# Minibinder variants against a chalcone isomerase-like protein

The target was a chalcone isomerase-like protein from Aquimarina.

Target sequence: MKKLSLLFILLAIVGTTQAQVQVGDATLPSTVTFSGEDLTINGAGMREKFFFDIYAGGLYLKKKSTSASSIAAADETMAIKLHILSGMMSRSKMESALRDGFKKSTKGNTASLDKRINTFVGFIKDEIEEGQIYDIVYEKGKGSVIYKDGVEKGYVEGLDFKKALFNIWIGNNPADKGLKNEMLGAF

Starting binder: SLQALLESYDRKRRAIRADFRRALARAGEQDKAQVREDYWRKMKPLRAVYRREFIAGGWAGLLQ

Predicted complex (target, then binder):
Amino acid sequence: MKKLSLLFILLAIVGTTQAQVQVGDATLPSTVTFSGEDLTINGAGMREKFFFDIYAGGLYLKKKSTSASSIAAADETMAIKLHILSGMMSRSKMESALRDGFKKSTKGNTASLDKRINTFVGFIKDEIEEGQIYDIVYEKGKGSVIYKDGVEKGYVEGLDFKKALFNIWIGNNPADKGLKNEMLGAF
Amino acid sequence: SLQALLESYDRKRRAIRADFRRALARAGEQDKAQVREDYWRKMKPLRAVYRREFIAGGWAGLLQ
């Protein structure tokens, strides 16, 4: 004898509408949460190569700032979000860009960071594809963490490492000067 | 030439960005999303023209 169970409870999902920042064909959230801490977008911009969109990049802080040196030195939770827009960004190109970025951000003085650089780059194992989201997050009390599409891939300790890492985007020799300015609030 | 193409793009981009920054500075918070949307409405077709010229000029190998 079959009994019909009438249990359809319609759960009212109360979603909060999150304001967004348009960067080309991407939209970046205006707020994110990492390690239980809410961060606000400080600025966002486009990484370009010869008129082609490579990724949309956003900088997220607890408090807005235009000071690259203060942001890089700060021992507080902050993030860089990369929304991949092109298949031209391969895994090997991302690895090379990170390694070159560390050389530039440290003026070639990477000796104290080399082991940690190798570990950090090694977290990026999958092919890079359009639509993927990478979050590079300094979490106070933990270290510099990579997330791919919301999944933690690994982390590396040290404020010195975090400073070198974030200075790839916002340092004196940034990967892209336009993107640096946009992350610091010019957009 | 590629140099001429890049310089032409930079001039047009700077003009659009100057207008955008003025509009953004005057906008209230509720209007900033529209200001950014207007910026991309101008930038997307501009970039599409320059992408086509870049490919037509035979420089696509530089994307590797």

Every structure and outcome here was computed, and none was measured.

## The binder's second helix

Step 1 applied R36K/K44I to the starting binder, the first template. Arg36 had touched target Val21 and Phe187, while Lys44 met target Gly24 and formed a salt bridge with Asp25. Predicted binding was much weaker. Lys36 made no lasting contact and Ile44 kept only Gly24, so either loss could have mattered.

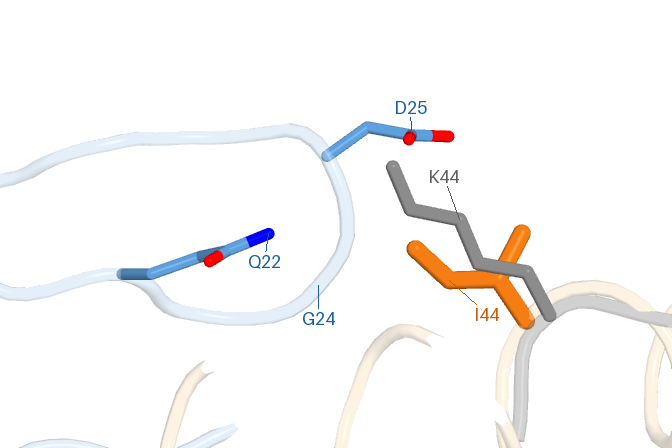
K44I beside target Gln22, Gly24 and Asp25, with the old side chain gray, the new one orange and target residues blue. The close-ups each come from a single predicted structure, whose polar contacts are dashed; a bond that most other predictions lack is treated as absent in the text.

Step 2, R47H/R51V, replaced arginines that both hydrogen-bonded to the target's Phe51 backbone; Arg47 also paired with target Glu48 and Asp53. The variant underperformed in silico. Both replacements touched Phe51, but those polar bonds vanished, a likely cause.

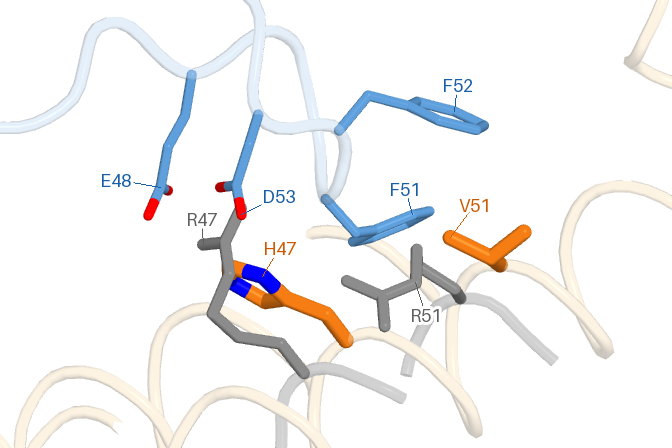
R47H/R51V near target Glu48, Phe51, Phe52 and Asp53.

Step 3 was R17H/W40N. Arg17 had paired with target Glu182, and Trp40 had bonded to the target's Gln22 backbone while covering Val23, Gly24, Met46 and Phe187. The calculation strongly disfavored the change. No reliable complex emerged, perhaps because asparagine could not fill the tryptophan's space.

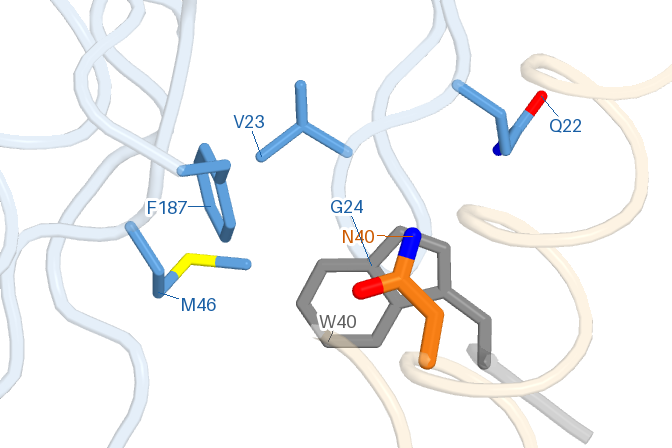
W40N among target Gln22, Val23, Gly24, Met46 and Phe187.

## Around the target's phenylalanines

In step 4, Y9H/F20L changed residues resting on target Phe51 and Phe187, respectively. Predicted binding was about the same, and the template stayed. Both contacts survived, suggesting that these smaller side chains sufficed.

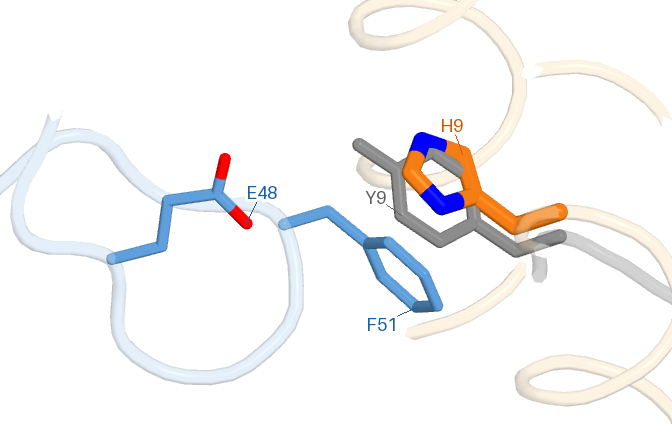
Y9H beside target Glu48 and Phe51.

Step 5, F20M/L62S, altered the binder's contacts with target Phe187 and Phe50, respectively. The pair was expected to reduce affinity. Met20 lost its hold, while Ser62 still reached Phe50 but presumably offered the ring too little nonpolar surface.

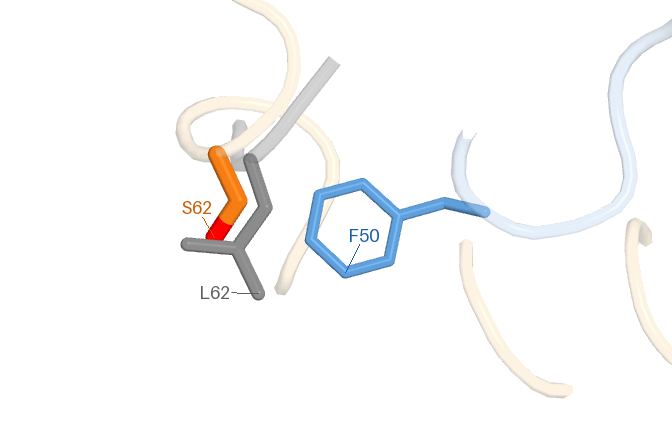
L62S beside target Phe50.

Step 6 introduced K44Y/L63D. Lys44 had paired with target Asp25, and Leu63 had nestled against target Phe50, Phe52 and Met88. By the model, this variant was far less likely to bind. It could not be placed reliably; a lost salt bridge and a charge in a greasy patch were both plausible causes.

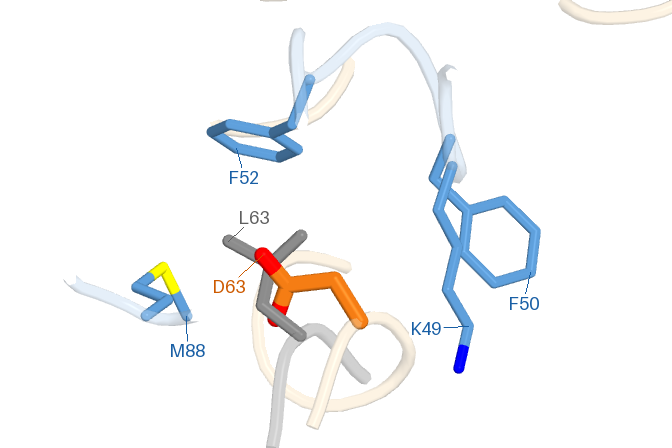
L63D near target Lys49, Phe50, Phe52 and Met88.

## Target Glu48 through Asp53

Step 7, R47M/F54D, replaced the partner of target Glu48 and Asp53, along with a ring lying against target Phe50, Phe51 and Phe52. It underperformed badly in silico. Its position on the target was uncertain, possibly because the acids lost a countercharge while the aromatic patch faced a carboxylate.

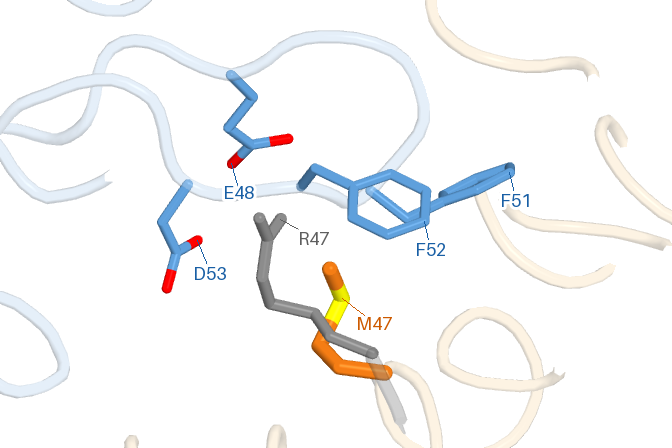
R47M, overlaid on the template's pose, with target Glu48, Phe51, Phe52 and Asp53.

Step 8 made the single mutation R47K, where arginine had engaged both target acids and the Phe51 backbone. Predicted binding was stronger, and this became the template. Lys47 kept both salt bridges but gave up the backbone bond. Binder Arg51 now also paired with Asp53, and binder Leu63 gained a backbone hydrogen bond to target Lys93. The slimmer lysine may have preserved the charge while making room for Arg51.

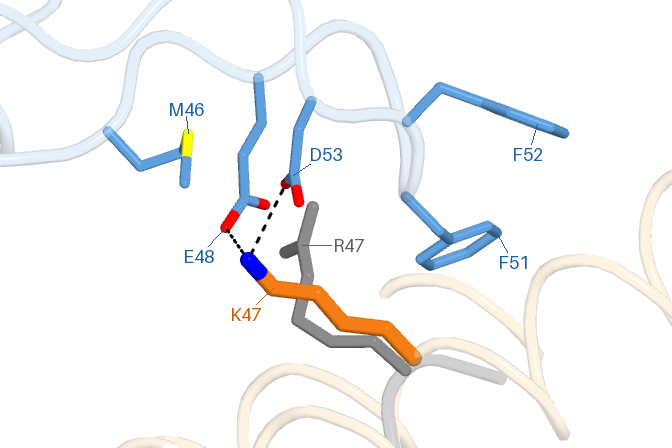
R47K with target Met46, Glu48, Phe51, Phe52 and Asp53.

Step 9 tested Y50W/L63Q. Binder Tyr50 had touched target Phe51, and Leu63 had met target Phe52, Met88 and Lys93. The mutations were expected to reduce affinity sharply. Trp50 retained Phe51, but Gln63 kept only Phe52. As in step 6, polarity at position 63 may have hurt, though the tryptophan's bulk could also have contributed.

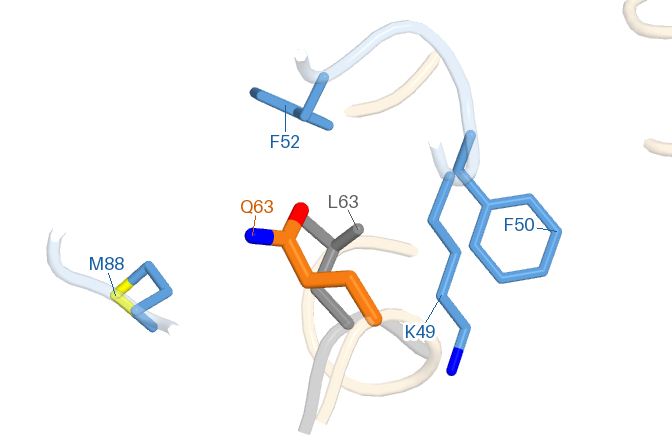
L63Q near target Lys49, Phe50, Phe52 and Met88.

Step 10, K47N, exchanged the lysine bridging target Glu48 and Asp53. The calculation disfavored it. Short, neutral Asn47 only grazed those acids and Phe51, supporting the inference that this position needed a positive charge with reach.

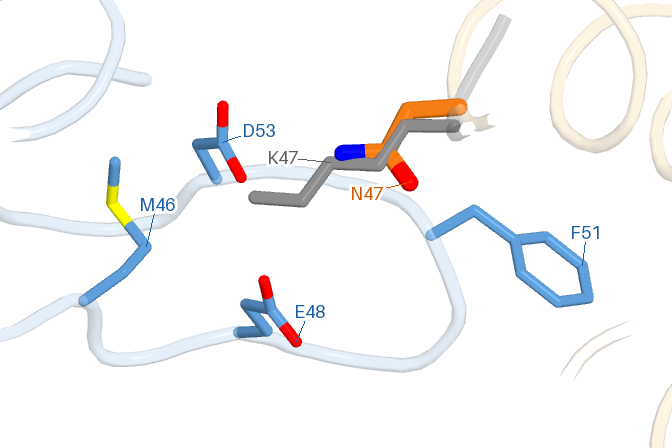
K47N with target Met46, Glu48, Phe51 and Asp53.

## Across the binder's first two helices

Step 11 was Y9H/R17I. In this template, Tyr9 hydrogen-bonded to target Glu48, while Arg17 engaged target Glu182 and the Ala186 backbone. Predicted binding weakened. His9 kept only target Phe51, and Ile17 found no stable partner. Step 4 had tolerated Y9H, which cast suspicion on R17I, but Tyr9 had then had no Glu48 bond to lose.

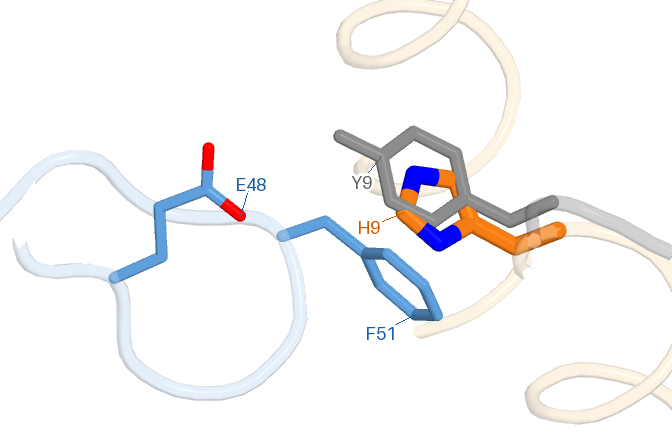
Y9H near target Glu48 and Phe51.

Step 12, W40Q/R51V, changed the tryptophan spanning target Gln22, Val23, Gly24 and Met46, and the arginine bonded to target Phe51 and Asp53. Binding became far less likely, by the model. Gln40 reached only Gly24, and Val51 kept its aromatic neighbors but neither polar bond. Both losses probably counted.

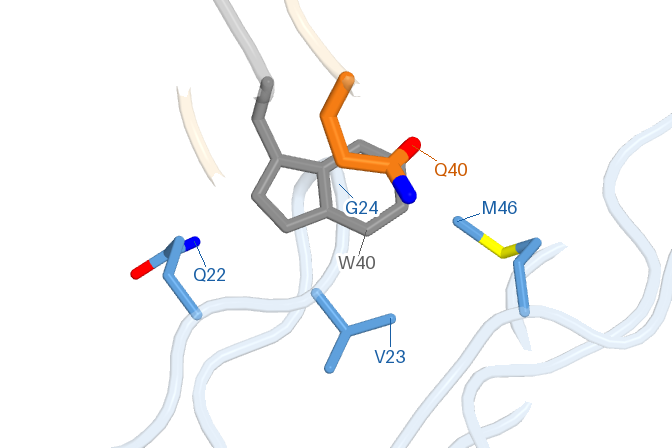
W40Q among target Gln22, Val23, Gly24 and Met46.

Step 13 introduced L6I/R17F. Leu6 had touched target Phe50 and Phe51, and Arg17 target Glu182 and Ala186. The variant outperformed the template in silico and replaced it. Ile6 kept only Phe50, while Phe17 lay against target Asn181 and Glu182, and binder Tyr39 gained a hydrogen bond to Glu182. A broad nonpolar ring may have suited this target helix better than isoleucine or histidine, although neither mutation was tested alone.

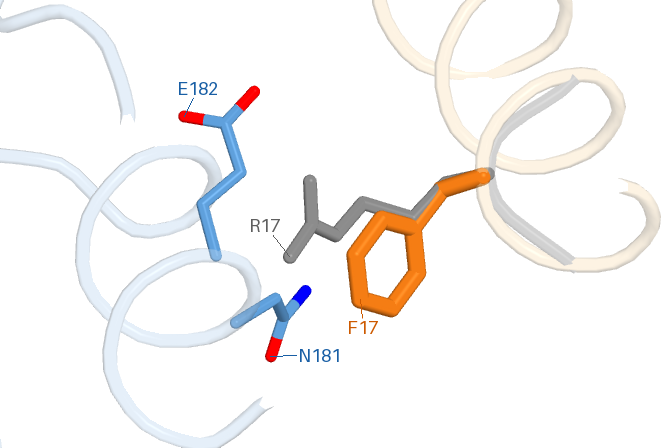
R17F beside target Asn181 and Glu182, with the old binder overlaid on the new pose.

In step 14, R14D/R36I, Arg14 had no regular target partner, whereas Arg36 leaned on target Val21 and Phe187. The pair was expected to enhance affinity and was carried forward. Ile36 met target Gln22 and Phe187, Asp14 remained unengaged, and binder Arg13 reached target Gly178. Compact, nonpolar isoleucine may have fitted here better than arginine or step 1's lysine, but an indirect effect of Asp14 remained possible.

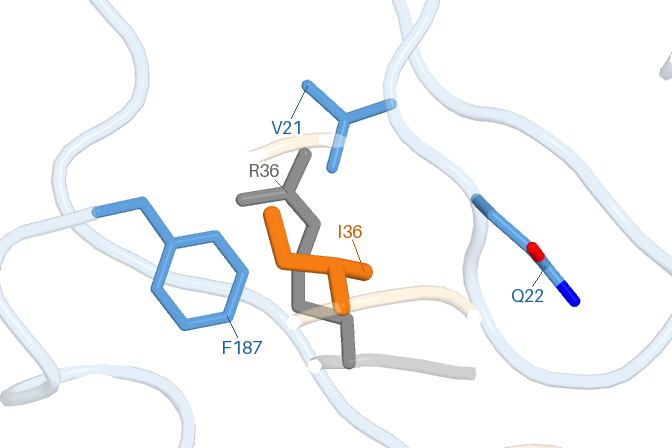
R36I near target Val21, Gln22 and Phe187.

Step 15 tested K32E/W40H. Lys32 had contacted target Phe187, including its backbone, while sitting near the like charge of target Lys64. Trp40 had spanned its usual patch plus target Gly45 and Glu182. Predicted binding was much weaker. Glu32 paired with Lys64 but left Phe187; His40 bonded to the target's Ala44 backbone but lost Gln22, Gly24 and Met46. The new bonds apparently could not repay the lost contacts.

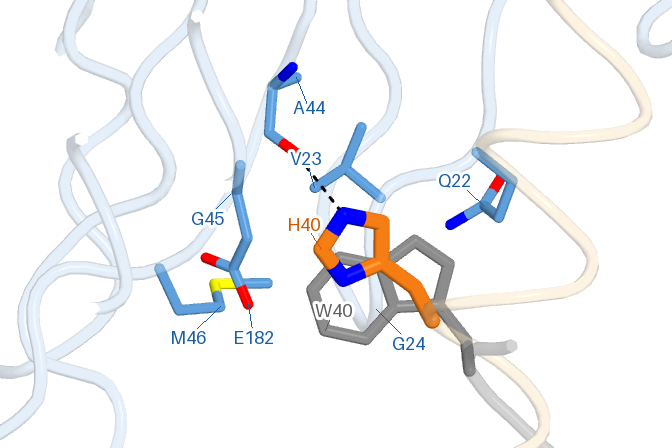
W40H among target Gln22, Val23, Gly24, Ala44, Gly45, Met46 and Glu182.

## The whole interface

The best design was the template from step 14, carrying L6I/R14D/R17F/R36I/R47K. It far outperformed the start in silico, and its interface was predicted with confidence.

Final binder: SLQALIESYDRKRDAIFADFRRALARAGEQDKAQVIEDYWRKMKPLKAVYRREFIAGGWAGLLQ

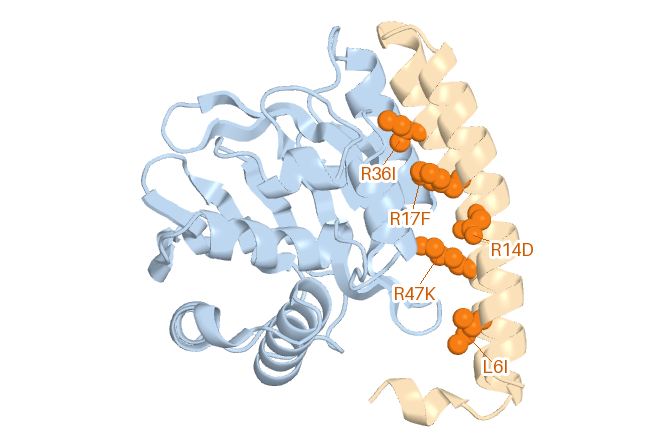
The final complex, with the target pale blue, the binder pale orange and side chains that differ from the start as orange spheres.

The predictions favored a binder with positive charges at positions 47 and 51, lysine and arginine respectively, facing the target's Glu48 and Asp53. Beside them, hydrophobic binder residues Phe54, Leu62 and Leu63 covered the patch formed by target Phe50, Phe51, Phe52 and Met88. Elsewhere, the favored binder placed a large ring, Trp40, across the target's Gln22 and Met46 strands, and Lys44 by target Asp25. Its aromatic Phe17 lay on target Asn181 and Glu182, and its nonpolar Ile36 and Phe20 on target Phe187.

The calculations argued against removing the charge at binder position 44, 47 or 51, shrinking Trp40, or making position 54, 62 or 63 polar. Only position 47 was varied alone, so the other preferences were inferred from paired mutations.